# Designing an antibody Fv against a Streptomyces acyl carrier protein

The starting design was an antibody Fv whose two chains sat across a mostly helical face of a Streptomyces acyl carrier protein. All structures and binding outcomes here were computed predictions, with no experiment behind them.

Target: MNQLTYTDLKALILACRSDLEELFESGDLSDTTFDEIDFDSLSRTELAEKINDSSGKEIPDDIVFEAATPRVLLEKVNAYLTGT

Starting design: VH: DVQLQESGPSLVKPSQTLSLTCSVTGDSIAVGYWSWIRKFPGNRLEYMGYVFIPDDINYNPSLKSRISITRDTSKNQYYLDLNSVTTEDTATYYCANSFRGYWGQGTLVTVSA VL: DIVLTQSPATLSVTPGNSVSLSCRASQSISYFLHWYQQKSHESPRLLIKYVFIQVSGIPSRFSGSGSGTDFTLSINSVETEDFGMYFCQQTGDESYTFGGGTKLEIK

Structure prediction before any mutation:
Amino acid sequence: MNQLTYTDLKALILACRSDLEELFESGDLSDTTFDEIDFDSLSRTELAEKINDSSGKEIPDDIVFEAATPRVLLEKVNAYLTGT
Amino acid sequence: DVQLQESGPSLVKPSQTLSLTCSVTGDSIAVGYWSWIRKFPGNRLEYMGYVFIPDDINYNPSLKSRISITRDTSKNQYYLDLNSVTTEDTATYYCANSFRGYWGQGTLVTVSA
Amino acid sequence: DIVLTQSPATLSVTPGNSVSLSCRASQSISYFLHWYQQKSHESPRLLIKYVFIQVSGIPSRFSGSGSGTDFTLSINSVETEDFGMYFCQQTGDESYTFGGGTKLEIK
């Protein structure tokens, strides 16, 4: 089972929102909400597609949308990828 | 095809615990928003809670003191326990993973002396 | 808890006409607003999730709009099978509150 790392997830987020690069370089955003960085539903949809492409699985999009922070997103995606 | 089926008593006495089972076929309950929702007389819906994995549970704050949602992945079942019921808990109870479009048929539970 | 107020409570429409159903949240819920249909003796059916995302298999005449506190479900050219109850639900906080519903009925 392939799990995502925080570095993997950061790269996928920046692929959706390259404008956030300086913010991610300036600090740890693991507990910053996606709302706080203006991640709209289009960006969330794009991120869900990129996570699917990277993991090779079709992850239910509610796992991506209902995760408030990168930390929660990584935890729930990895829980799904390990199948338990 | 994914199917959800509620089972349990149709009549419960006040002060007892209401216990329901959701049996799931066609998908695994190991990870996901596996929830209970109830519909009162008069068409009012109330979200009760979900279990995502054992350590990731959400309960409606209005029910938090008396609700428990648990699961058994080996049976592909998850459960509702609602303690200290009153007649105001009379409702049709649904198990659901609503974002994936999965709903049970619903089971009417009447709380009456 | 975040309260969702749906209006009108009942909406009478002649098939073929278009309608809009309102859901207003007591505080901002961003785009965490979902729309359900429930016909008599059936389980709820998810129509639109996250304001805009149409669920697979739902007719294109259903669409959603809004953000923050004000949300609308639009049904373009209502068909006879569309009559029933419509509920909004928010997932912006842990209560996952439903609105009180709008009944769509034939005029």

Binder residues carry H: (heavy) or L: (light), and target residues have no prefix. Numbering is sequential along each chain, not by an antibody scheme.

On the heavy side, H:Val31 rested against Ala79 and Tyr80, while H:Tyr33 and H:Phe52 covered Ile63. Lys76 formed a hydrogen bond with H:Tyr33 and a salt bridge with H:Asp56, and H:Phe99 lay against Asp62. On the light side, L:Tyr31, L:Tyr50 and L:Ile53 gathered around Phe65, and L:Lys49 paired with Asp61. Glu66 accepted hydrogen bonds from L:Tyr50, L:Thr91 and L:Tyr96.

Each candidate was built on and compared with the best design so far, called the template.

## 1. H:Y33R, H:Y50D, L:T91I

In the variant with H:Y33R, H:Y50D and L:T91I, predicted recognition of the target was far poorer than in the starting design. H:Tyr33 had spanned Asp62, Ile63 and Glu66, and H:Tyr50 had grazed Lys76. Isoleucine lacks the hydroxyl that L:Thr91 offered Glu66. No reliable pose emerged, so these losses were only plausible causes.

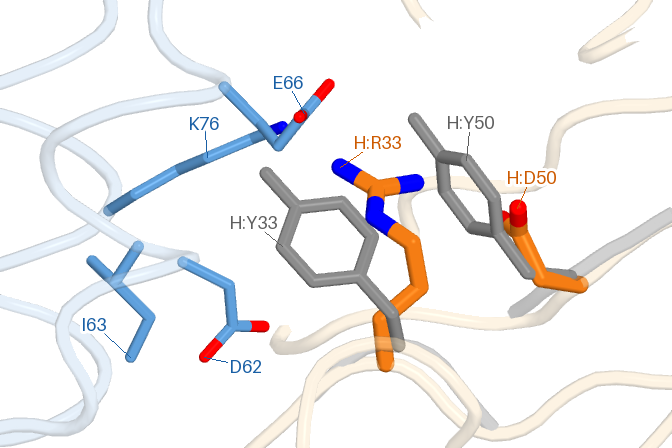
H:Y33R and H:Y50D laid onto the earlier pose, with old side chains gray, new ones orange, and target Asp62, Ile63, Glu66 and Lys76 blue. The close-ups each come from a single predicted structure, whose polar contacts are dashed; the discussion ignores those that don't recur across predictions.

## 2. H:R100Q, L:Y31F, L:T91S

Applied together, H:R100Q, L:Y31F and L:T91S yielded a binder predicted to be tighter, which became the template. H:Gln100 stayed against Pro60 and added a hydrogen bond to Asp62. L:Phe31 kept its ring against Ser41, Arg44 and Phe65 but gave up hydrogen bonds to Arg44 and the Phe39 backbone. L:Ser91 preserved the bond to Glu66. The glutamine's new bond may have helped, although no replacement was tested alone.

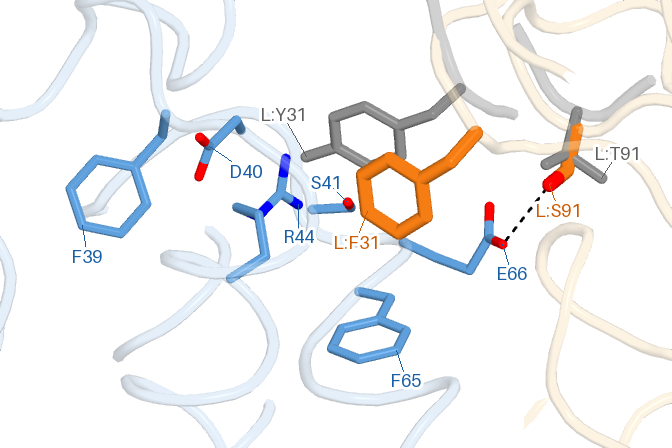
L:Y31F and L:T91S with target Phe39, Ser41, Arg44, Phe65 and Glu66.

## 3. H:D56E, H:Q100S, L:S91D

Once H:D56E, H:Q100S and L:S91D were in the sequence, predicted affinity was far lower, and the complex could not be modelled with confidence. L:Asp91 put a negative charge where serine had bonded to Glu66, a likely source of repulsion. H:Ser100 may have been too short to reach Asp62, while H:Glu56 kept the charge suited to Lys76 on a longer arm.

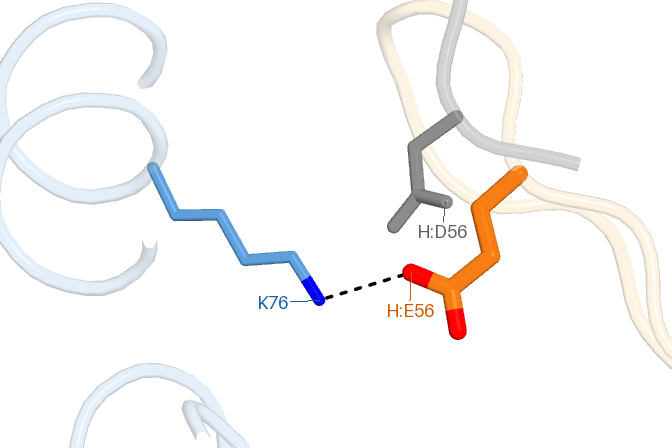
H:D56E with target Lys76.

## 4. H:Y33I, H:D56N, L:K49V

The candidate carrying H:Y33I, H:D56N and L:K49V was predicted to engage the target far less strongly than the template did. It lacked the charges that had paired H:Asp56 with Lys76 and L:Lys49 with Asp61, as well as the ring and hydroxyl of H:Tyr33. Its placement was uncertain, and any of these losses could have mattered.

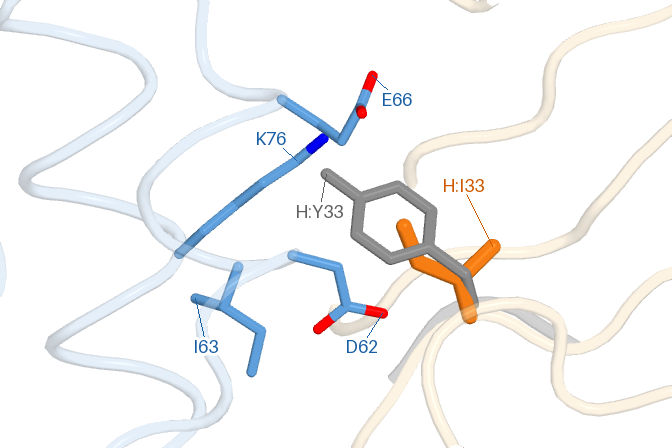
H:Y33I laid onto the earlier pose, with target Asp62, Ile63, Glu66 and Lys76.

## 5. H:F99L, H:Q100S, L:Y50N

With H:F99L, H:Q100S and L:Y50N, computed recognition was far poorer than in the template. H:Phe99 had lain against Asp62 and Glu66, H:Gln100 had bonded to Asp62, and L:Tyr50 had covered Phe65 while bonding to Glu66. Smaller side chains probably left this central patch poorly filled, though there was no dependable structure to show it.

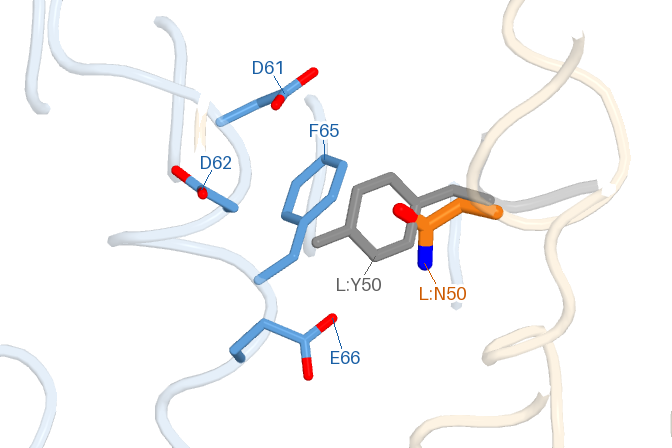
L:Y50N superimposed on the earlier pose, with target Asp61, Asp62, Phe65 and Glu66.

## 6. H:I53T, L:F32K

H:I53T and L:F32K yielded a far tighter predicted binder, and both were carried forward. L:Phe32 had touched Phe65 and Glu66. The lysine stayed against Glu66 and hydrogen-bonded to its backbone, despite lying near the like charge of Arg44. H:Thr53 brushed Ala79 and Thr84, where isoleucine had made no lasting contact.

Elsewhere, L:Ser30 gained a hydrogen bond to Asp35, H:Tyr33 lost its bond to Lys76, and H:Asp56 kept only its salt bridge. A flexible, positive donor plausibly suited the acidic surface, but its share of the gain was not isolated.

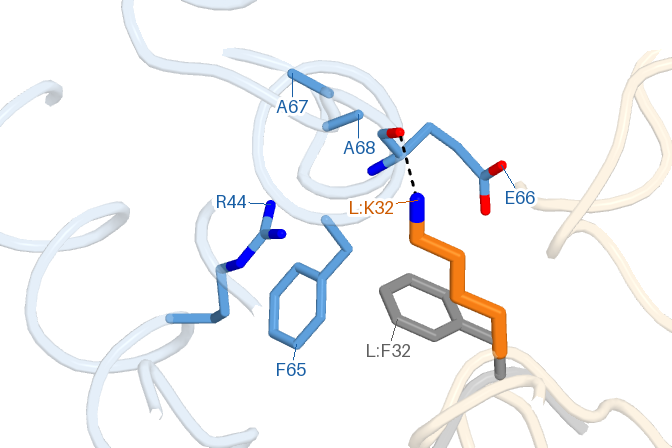
L:F32K with target Arg44, Phe65, Glu66, Ala67 and Ala68.

## 7. H:Y33R, H:D56H, H:N97D

After H:Y33R, H:D56H and H:N97D went in, expected affinity was far lower, with no trustworthy binding mode. The broad contact surface of H:Tyr33 was again replaced, and histidine removed the negative partner of Lys76. H:Asn97 had just reached Asp62, so an aspartate there may have added repulsion.

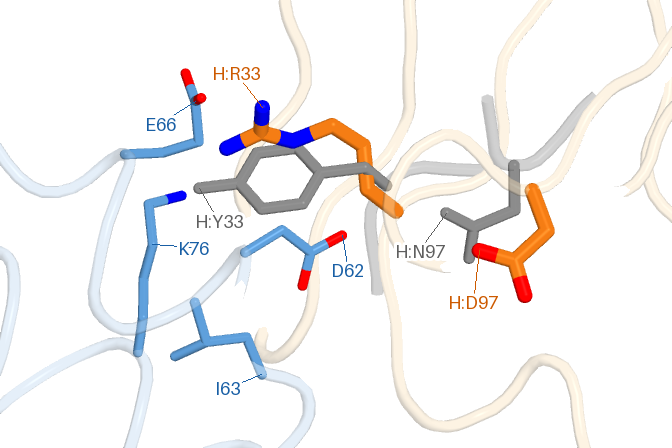
H:Y33R and H:N97D laid onto the earlier pose, with target Asp62, Ile63, Glu66 and Lys76.

## 8. H:F99R, L:Y50K

The H:F99R and L:Y50K variant was predicted to engage the target far less strongly than the template did. Positive charges might seem natural beside Asp62 and Glu66, but these displaced rings that had lain against the acids and Phe65. No convincing pose was found, suggesting that charge could not substitute for aromatic shape at one or both sites.

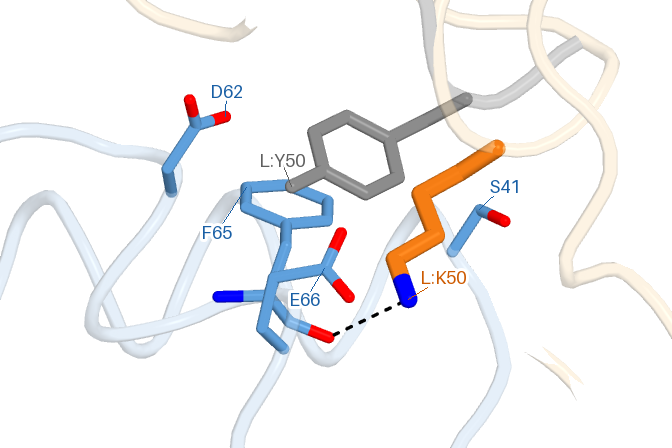
L:Y50K with target Ser41, Asp62, Phe65 and Glu66.

## 9. L:H34K, L:Y50H

In the L:H34K and L:Y50H variant, modelled recognition was poorer than in the template. L:His34 had only skimmed Glu66, whereas the lysine formed salt bridges with Asp62 and Glu66, and L:Lys49 also paired with Asp62. However, L:His50 lay against Asp62 and Phe65 without the tyrosine's hold on Glu66. H:Tyr33 drew away from Glu66 and Lys76, and H:Gln100 lost its bond to Asp62. The added ion pairs apparently did not repay these losses.

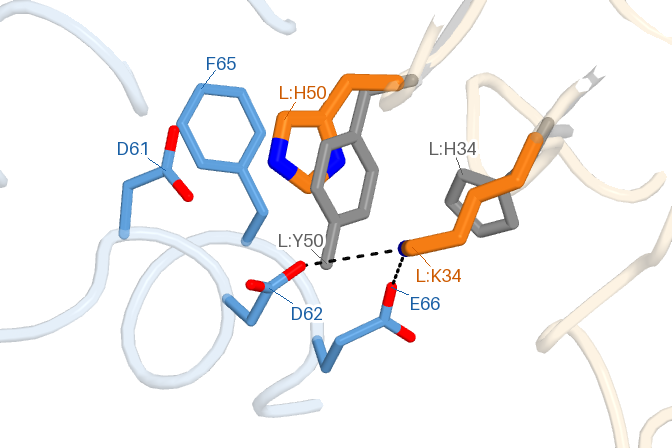
L:Y50H and L:H34K with target Asp61, Asp62, Phe65 and Glu66.

## 10. L:I53K, L:V55L, L:Y96W

Applying L:I53K, L:V55L and L:Y96W yielded a binder computed to be tighter, and it became the template. L:Lys53 kept the isoleucine's contact with Phe65 and added a salt bridge to Asp61. Lysine's hydrocarbon stem and charged tip suit such neighbours, which may explain the gain, though the replacements were not separated.

L:Trp96 lay against Glu66 in place of the tyrosine's hydrogen bond, and L:Leu55, like the valine, made no persistent contact. L:Tyr50 gained contact with Asp62, while H:Tyr33 lost packing against Ile63 and Lys76, and L:Ser30 lost its bond to Asp35.

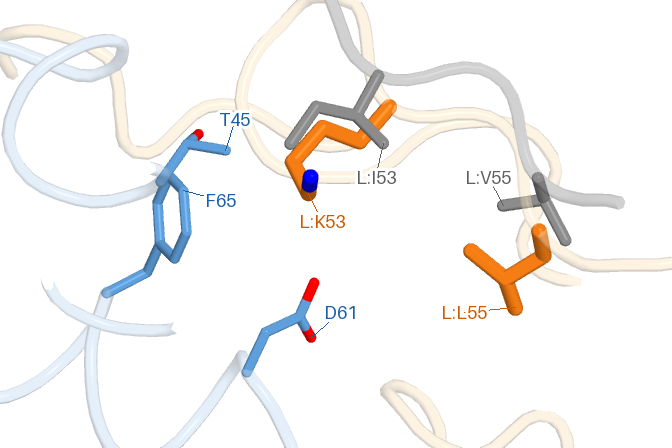
L:I53K and L:V55L with target Thr45, Asp61 and Phe65.

## 11. H:V31L, H:T53F, L:Y50F

Once H:V31L, H:T53F and L:Y50F were present, predicted affinity was far lower. H:Val31 had fitted against Ala79, Tyr80 and Gly83, but leucine retained only Tyr80. H:Phe53 lost the threonine's light contact with Ala79 and Thr84. L:Phe50 kept the ring contacts without the hydrogen bond to Glu66, and L:Trp96 also lost touch with that residue. The bulkier heavy-chain residues may have fitted poorly against the end of the target's last helix.

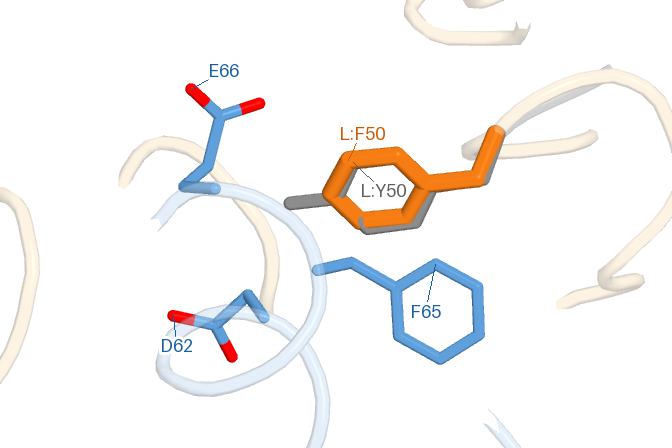
L:Y50F with target Asp62, Phe65 and Glu66.

## 12. H:Y50T, H:D56Y, L:Y50N

The candidate with H:Y50T, H:D56Y and L:Y50N was expected to engage the target far less strongly than the template did, and could not be placed reliably. H:Tyr50 had made only marginal contact with Lys76. Likelier causes were the loss of the H:Asp56 salt bridge and of the L:Tyr50 ring over Asp62, Phe65 and Glu66.

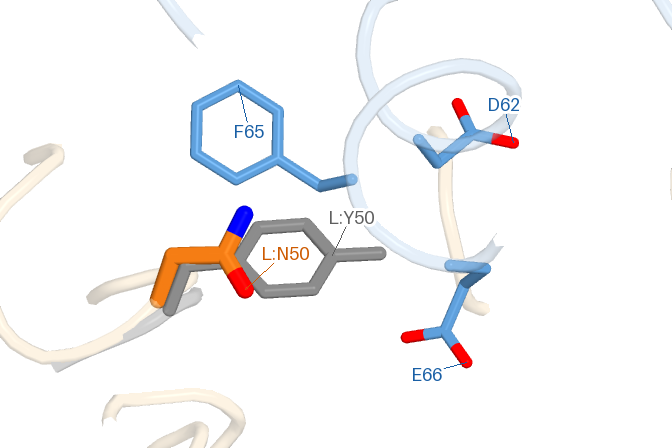
L:Y50N laid onto the earlier pose, with target Asp62, Phe65 and Glu66.

## 13. H:Y33I, H:F99S, L:F31K

With H:Y33I, H:F99S and L:F31K, predicted recognition was far poorer than in the template, and the binding geometry was unresolved. Both heavy-chain rings had lain against Asp62 and Glu66, while L:Phe31 had met Ser41, Arg44 and Phe65. Losing so much aromatic surface was probably costly, and L:Lys31 may also have been repelled by Arg44.

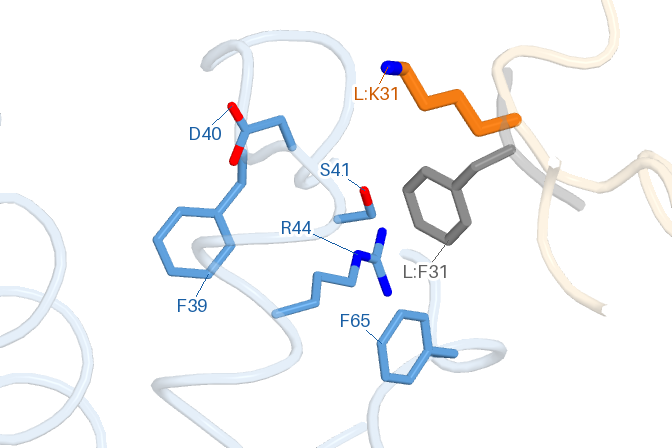
L:F31K with target Phe39, Asp40, Ser41, Arg44 and Phe65.

## 14. L:F31H, L:Y50F

L:F31H and L:Y50F yielded a binder predicted to be about equivalent to the template, which was retained. L:His31 lost Ser41 but stayed against Arg44 and Phe65, adding a hydrogen bond to the Phe65 backbone. L:Phe50 again kept its ring contacts without the bond to Glu66, and H:Tyr33 settled against Lys76. The L:Tyr50 hydroxyl thus seemed dispensable here. That pointed to the heavy-chain replacements as the trouble in candidate 11, unless the histidine was compensating.

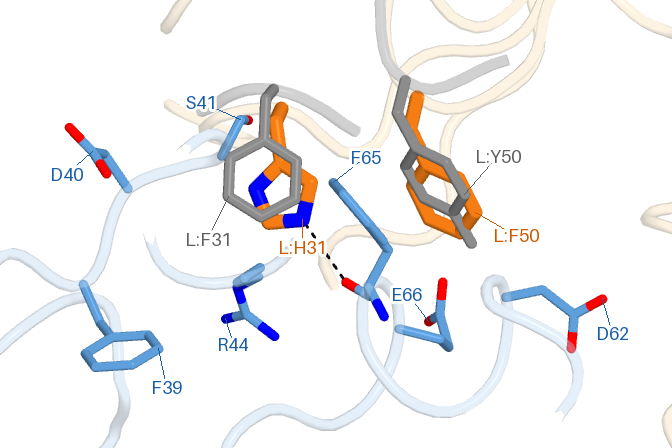
L:F31H and L:Y50F with target Ser41, Arg44, Asp62, Phe65 and Glu66.

## 15. H:V31I, H:F52Q, L:S30K

After H:V31I, H:F52Q and L:S30K were introduced, computed affinity was far lower. Glutamine removed the ring that had covered Ile63 and Lys76, and isoleucine added bulk near Ala79 and Tyr80. L:Ser30 had only grazed Asp35. Either heavy-chain change could have spoiled the fit, but without a credible pose the cause remained open.

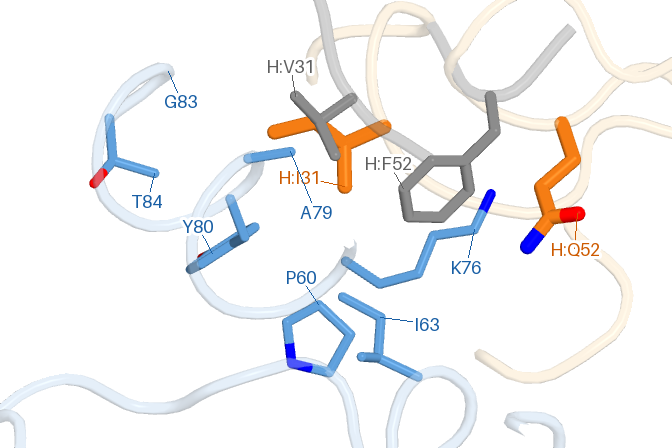
H:V31I and H:F52Q with target Ile63, Lys76, Ala79, Tyr80 and Gly83.

## 16. H:V31G, L:W96P

The H:V31G and L:W96P variant was predicted to engage the target about as strongly as the template did, and was not adopted. H:Gly31 kept only a faint contact with Tyr80, and L:Pro96 no longer reached Glu66. Meanwhile, H:Ala30 met Gly83, and H:Tyr33 regained packing against Ile63 and Lys76, possibly offsetting the losses.

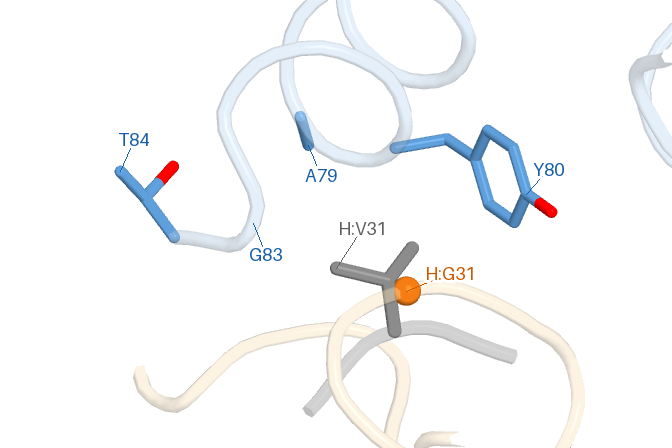
H:V31G with target Ala79, Tyr80, Gly83 and Thr84.

## The best design and what the target wants

Candidate 10 was the best overall, with a confidently modelled interface and far better predicted binding than the start. It carried H:I53T, H:R100Q, L:Y31F, L:F32K, L:I53K, L:V55L, L:T91S and L:Y96W.

Final design: VH: DVQLQESGPSLVKPSQTLSLTCSVTGDSIAVGYWSWIRKFPGNRLEYMGYVFTPDDINYNPSLKSRISITRDTSKNQYYLDLNSVTTEDTATYYCANSFQGYWGQGTLVTVSA VL: DIVLTQSPATLSVTPGNSVSLSCRASQSISFKLHWYQQKSHESPRLLIKYVFKQLSGIPSRFSGSGSGTDFTLSINSVETEDFGMYFCQQSGDESWTFGGGTKLEIK

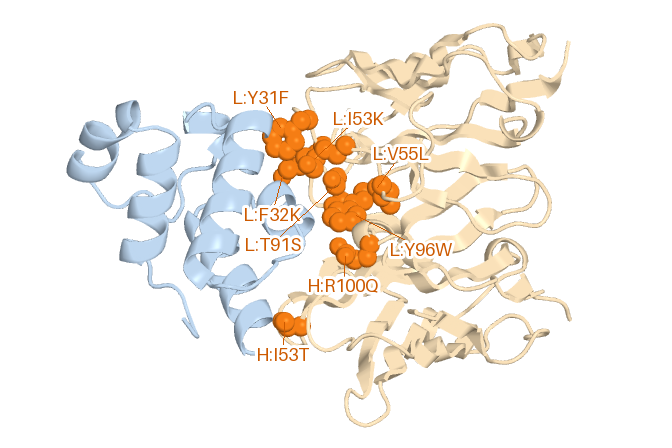
The whole final complex, with the target pale blue, the binder pale orange and side chains that differ from the start as orange spheres.

Because replacements always came in groups, preferences at single positions were inferred. The predictions favored aromatic cover over the target's Asp62 to Glu66 stretch, supplied by H:Tyr33, H:Phe52, H:Phe99, L:Tyr50 and L:Phe31. Phenylalanine at L:50 and histidine at L:31 were tolerated together.

Around those rings, they favored H:Asp56 opposite Lys76, lysines at L:49 and L:53 opposite Asp61, and L:Lys32 at the Glu66 backbone. Neutral hydrogen-bond donors suited H:100, facing Asp62, and L:91, facing Glu66. The side chains of H:Val31 and L:Trp96 appeared less essential.

The predictions argued against extra bulk at H:31 and H:53, new acids beside Asp62 or Glu66, and trading the central rings for small or charged side chains, even where the charge complemented the target.